Minibinder design against a Sphingomonas DUF3168 protein

Target, a DUF3168 domain-containing protein from Sphingomonas (possibly one domain of it): MSSPIAAAELGIFDALSAGVTLAPVFQDVPDGTTAPIVILAELSGDPIGGKGSRSLRLSLTVTTEVWQEQRQPILDLQEEVRVAIDGRKLLVDGYEVTMISAGSEARQVGPAQYFGTSTFDGFVTPA

Starting binder, 65 residues: DEEMSDEEIEEALEELFEEYEENGGKLPFSDEEKENFKEYGLKVPRKRRRHLLKAFRSYMRRRRR

The site lay mostly on the target's strands, where nonpolar I37, A41, V109 and F115 sat among polar S59, T61 and T117 and charged E42, E65, E105 and R107. Loop residues such as D31, W67 and P111 completed it. All structures and outcomes here were computed, and none comes from a binding measurement. Each design mutated the current lead, initially the starting binder, which had no reliable pose on the target.

Design 1 introduced H51T in binder helix 3 and underperformed the start in silico. Neither version settled into a dependable pose, so no contacts could explain the difference.

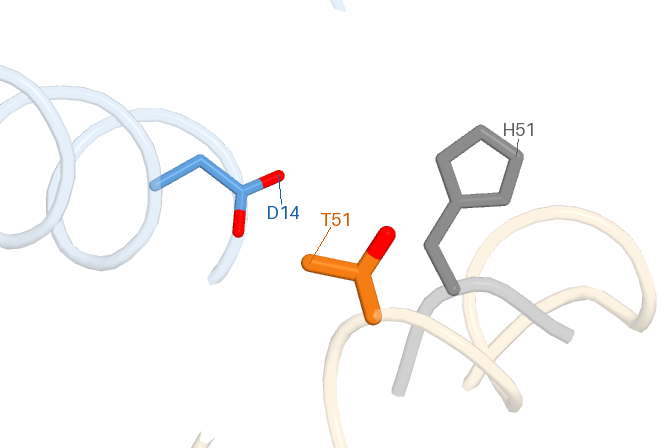
H51T near target D14, with the old binder laid onto the new pose; the old side chain is gray, the new one orange and target residues blue. Throughout, dashed lines are the polar contacts of just the one model drawn; some don't hold up in repeat predictions, and the text doesn't count them.

With Y40I in helix 2, design 2 saw computed binding go down. Exchanging the aromatic ring for a branched aliphatic side chain left the binder's placement uncertain.

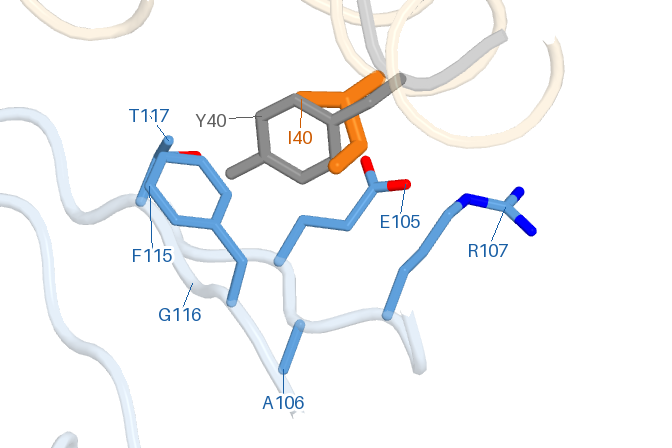
Y40I with target E105, R107, F115 and T117.

Design 3 combined E33N in helix 2 with R48A and L52Y in helix 3, and it underperformed in silico. Again no trustworthy pose emerged, and the start remained the current lead.

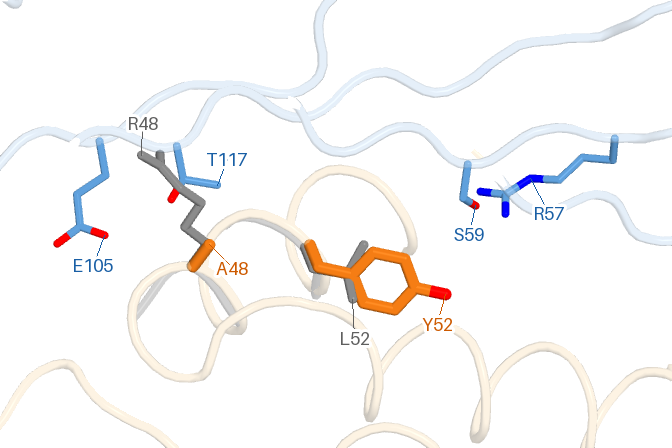
R48A and L52Y with target R57, S59, E105 and T117, the old binder laid onto the new pose.

Design 4 carried Y40I, R48K and Y59M, and computed binding went up sharply. The binder now had a defined pose. Its I40 lay against target R107 and F115, K48 packed against and hydrogen-bonded to target S59, and M59 rested on target E65, V109 and F115. Isoleucine and methionine plausibly suited the nonpolar surface around F115, and lysine the polar one. Y40I alone had not helped, so at least one other mutation was needed, but their shares could not be separated. This became the current lead.

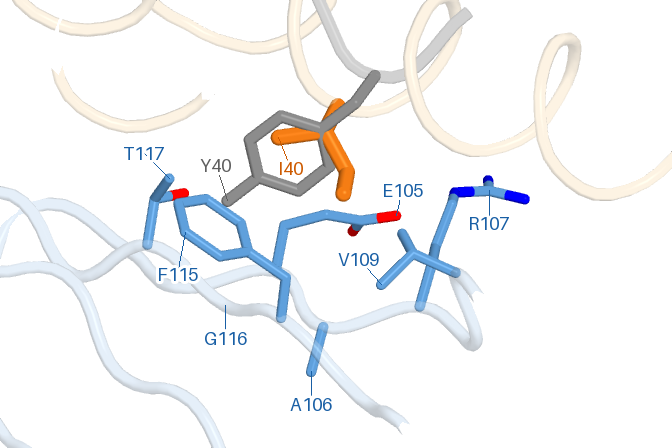
Y40I with target R107, V109, F115 and T117.

R62Q, in helix 3, sent computed binding far down in design 5. The arginine had packed against target I37 and formed a salt bridge with target E65. Neutral glutamine could not supply that charge pair, a likely reason the model no longer placed the binder with confidence.

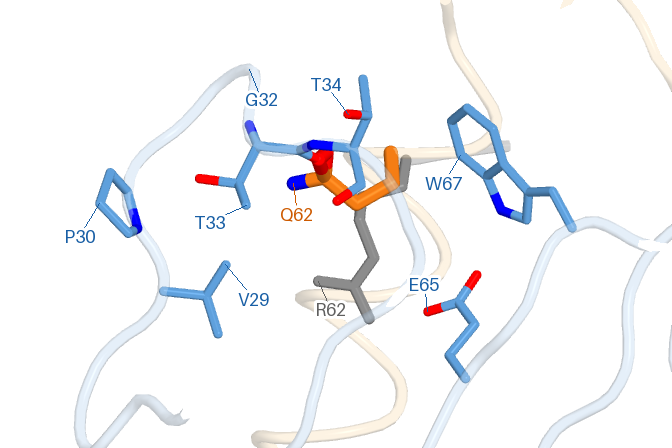
R62Q with target V29, T33, E65 and W67.

Design 6 made the loop mutation V44L and outperformed the current lead in silico. Both side chains touched target T117, though the longer leucine may have fitted it more closely. Binder K48 also gained a hydrogen bond to target T61 while giving up its packing against target S59. L44 was carried forward.

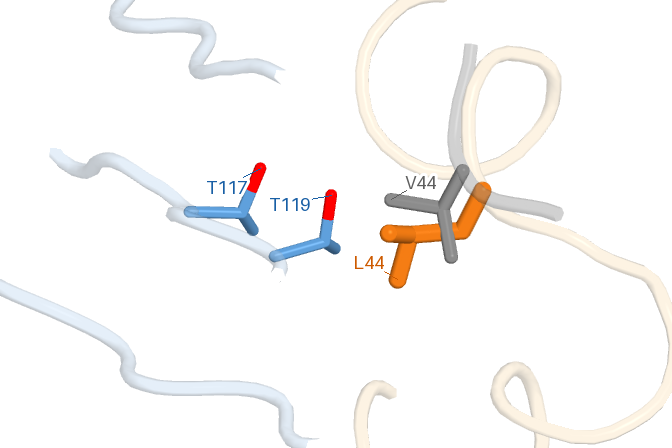
V44L with target T117 and T119.

For design 7, with E33H, I40D and F56V, computed binding went down steeply. Binder E33 had lain against target V109 and G110, I40 against target R107 and F115, and F56 against F115 too. The mutant had no reliable pose. Putting a charge beside F115 while shrinking another of its partners probably weakened the nonpolar patch, although no mutation was tested alone.

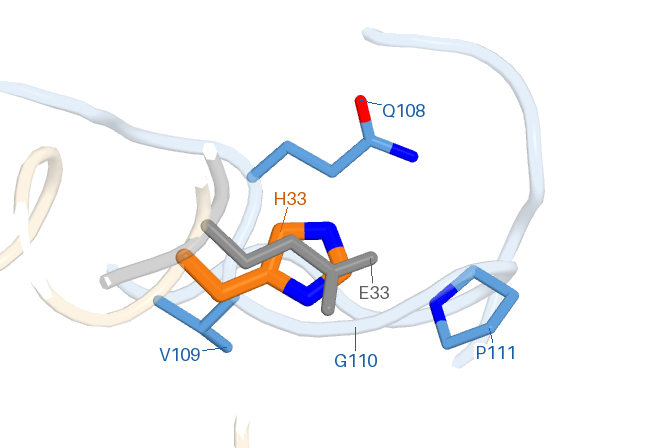
E33H with target Q108, V109, G110 and P111.

Design 8 applied H51T to the current lead, and computed binding went up. Histidine had touched only target E42, whereas threonine packed against target A41 and E42 and hydrogen-bonded to the latter. That apparently outweighed the loss of a salt bridge between binder K48 and target E42, and T51 was kept. The same mutation had hurt in design 1, suggesting that its value depended on an established pose.

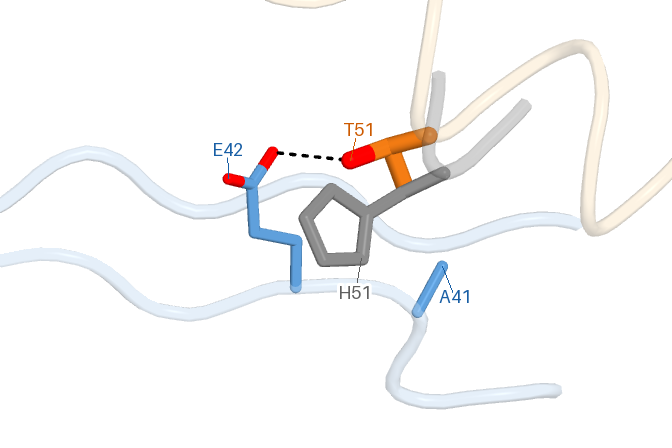
H51T with target A41 and E42.

Design 9, F37R in helix 2, underperformed by a wide margin in silico. The phenylalanine had rested on target V109, and with arginine the pose became uncertain. A long, charged side chain was presumably a poor partner for the valine's hydrocarbon surface.

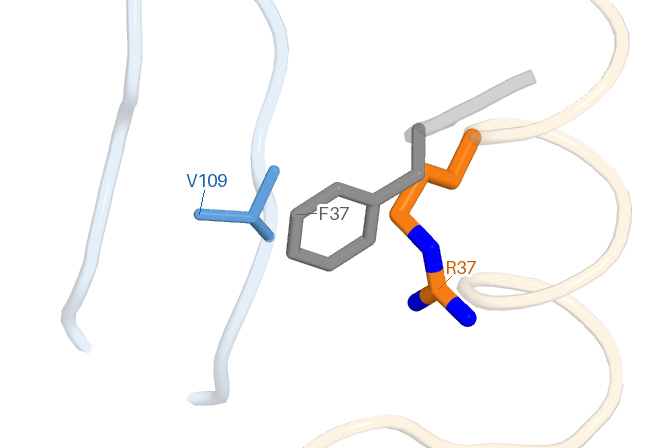
F37R with target V109, the variant laid onto the earlier design's pose.

Computed binding went down with K48N in design 10. Lysine had hydrogen-bonded to target S59 and T61 and packed against target T119. Asparagine kept only the bond to T61, probably for lack of reach, and a new contact between binder R62 and target V29 did not compensate.

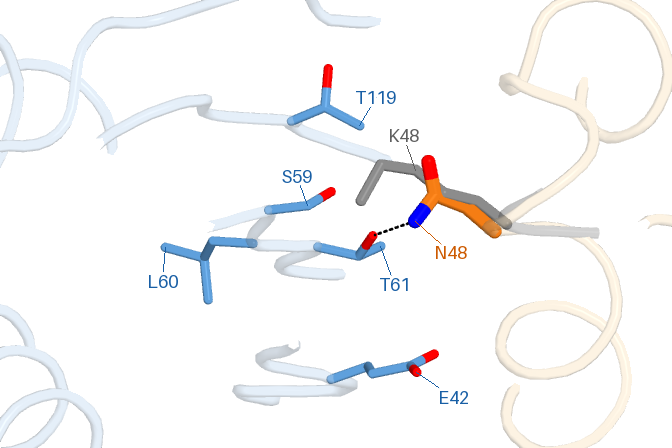
K48N with target E42, S59, T61 and T119.

Design 11 brought together R61Y, R63F and R65N at the binder's C-terminal end, and it underperformed heavily in silico. Binder R61 had made no lasting contact and R65 had only grazed target G32, but R63 had hydrogen-bonded to target Q113 and the backbone of target V109. Phenylalanine cannot make those bonds, which may have contributed to the loss of a defined pose. The removal of positive charge at all three positions could also have mattered.

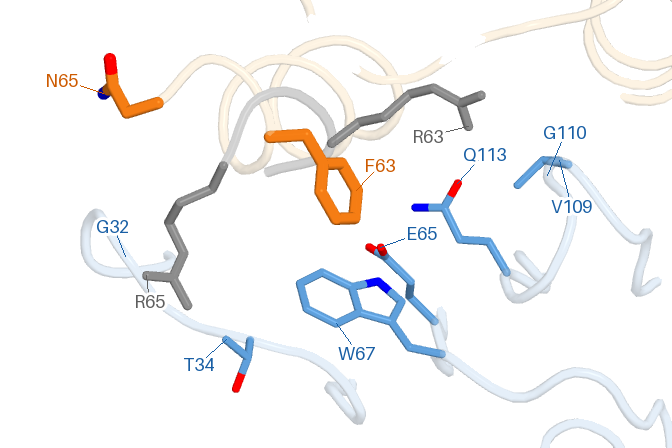
R63F and R65N with target G32, E65, V109 and Q113.

F37V raised computed binding in design 12. Valine packed against target V109 just as phenylalanine had, while binder M59 lost its own contact with that residue. The contacts did not explain the gain, though a compact nonpolar side chain may have fitted more easily. This became the current lead.

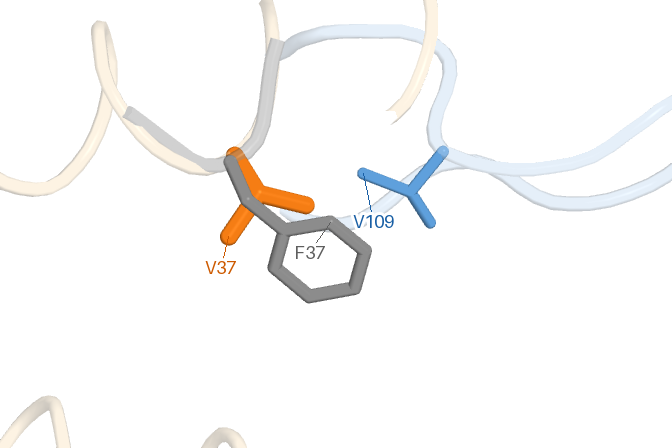
F37V with target V109.

In design 13, R62K drove computed binding far down. Arginine's packing on target I37 and salt bridge with target E65 gave way to an uncertain pose, even though lysine kept the positive charge. Taken with R62Q, this suggested that the site needed arginine's reach and flat, hydrogen-bonding guanidinium group, beyond charge alone.

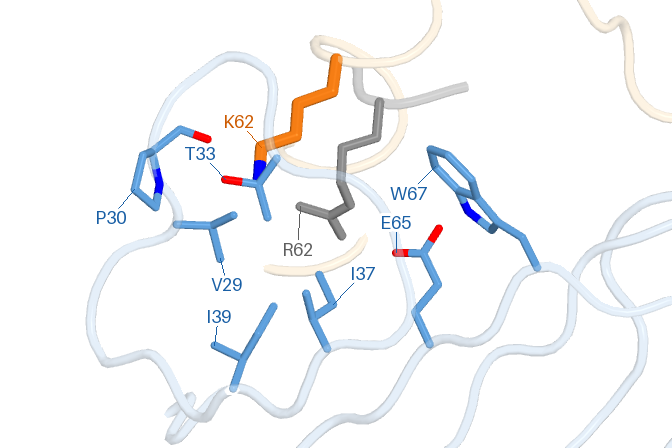
R62K with target I37, E65 and W67, the variant laid onto the earlier design's pose.

Design 14 combined the loop mutation F29K with T51Y and R63I, and it underperformed in silico. Binder residue 29 went from brushing target V109 to packing on target P111. Y51 kept threonine's packing on target A41 and E42 and added a hydrogen bond to the A41 backbone. I63 lay against target W67 and Q113 but lacked arginine's hydrogen bonds.

Elsewhere, binder L27 moved from target P111 to Q113, and binder R62 left target I37. Binder K48 left target T119 but gained a salt bridge to target E42 and a hydrogen bond to the target's S59 backbone. The new contacts evidently did not offset the losses, and no single mutation could be blamed.

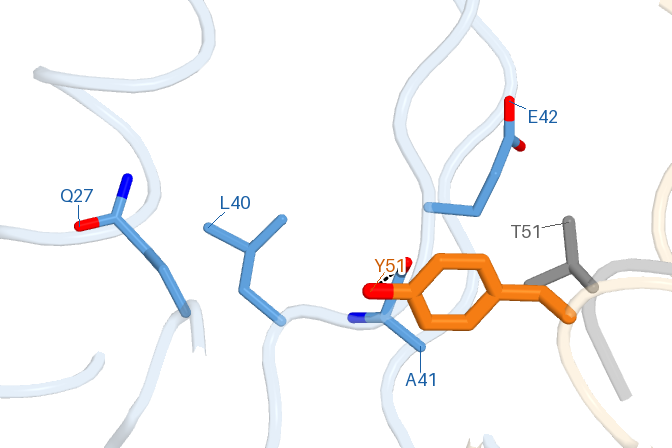
T51Y with target Q27, L40, A41 and E42.

With E33N, I40R and R65N, computed binding went down sharply in design 15, which had no dependable pose. Binder E33 had packed on target V109 and G110, I40 on target R107 and F115, and R65 had formed a salt bridge with target D31. Arginine at 40 may have been repelled by target R107, and asparagine at 65 could not pair charges with D31, but neither effect was isolated.

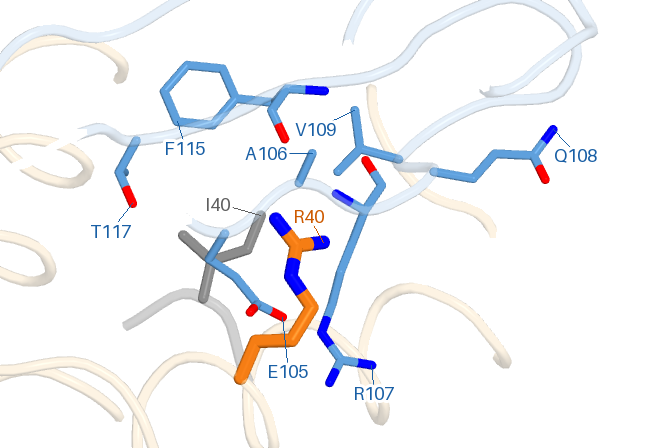
I40R with target E105, R107 and F115, the variant laid onto the earlier design's pose.

Design 16 placed A55T, M59Y and R63Y in helix 3 and underperformed in silico, adopting a different pose. Binder A55 had only skimmed target T63 and F115, while T55 hydrogen-bonded to target E65. Binder M59 had packed on target E65, Q113 and F115; Y59 instead lay against target W67, A112 and Q113 and hydrogen-bonded to the A112 backbone. Y63 scarcely reached target A112, losing arginine's bonds to target V109 and Q113. The bulky rings may have displaced the helix, though the mutations could not be judged separately.

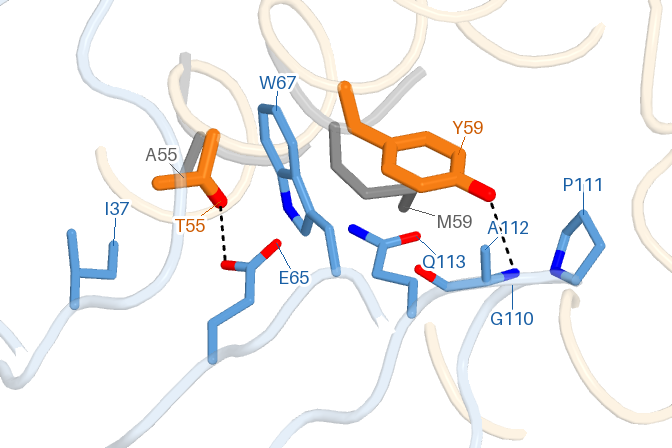
M59Y and A55T with target E65, W67, A112 and Q113, the old binder laid onto the new pose.

Design 12 was the best overall. It carried F37V, Y40I, V44L, R48K, H51T and Y59M, had a confidently predicted interface and far outperformed the start in silico.

Its sequence: DEEMSDEEIEEALEELFEEYEENGGKLPFSDEEKENVKEIGLKLPRKKRRTLLKAFRSMMRRRRR

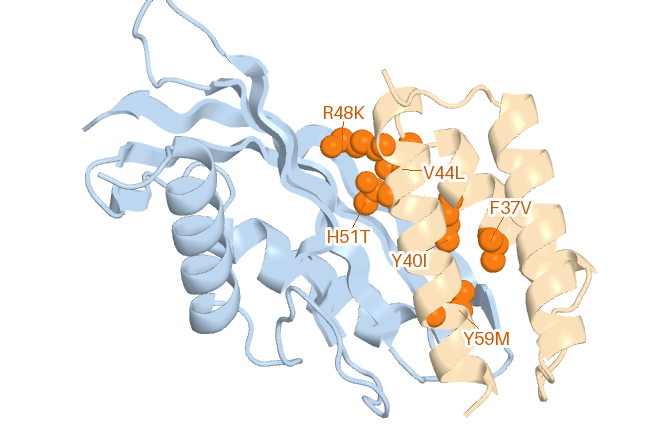
The final complex, with the target pale blue, the binder pale orange and side chains that differ from the start as orange spheres.

The predictions favored a nonpolar center, with binder I40, L52, F56 and M59 gathered on target F115. Beside it, they preferred compact valine at binder 37 against target V109, and leucine over valine at binder 44 against target T117. Binder L27, E33 and N36 covered the target's stretch from R107 to P111, and binder K43 paired with target E105, although none of these was tested alone.

Around that center, the predictions favored specific polar side chains. Arginine at binder 62, facing target I37 and E65, had the clearest support. Lysine at binder 48 reached target S59, T61 and T119, and threonine at binder 51 fitted target A41 and E42, although its hydrogen bond was absent from the final model. Arginines at binder 63, bonding to target V109 and Q113, and at binder 65, pairing with target D31, also appeared useful, but were changed only alongside other mutations.

The predictions argued against glutamine or lysine at binder 62, arginine at 37 and a shortening to asparagine at 48. With less certainty, since the evidence came from combined mutations, they also disfavored a charge of either sign at binder 40 and aromatic or aliphatic replacements for binder R63.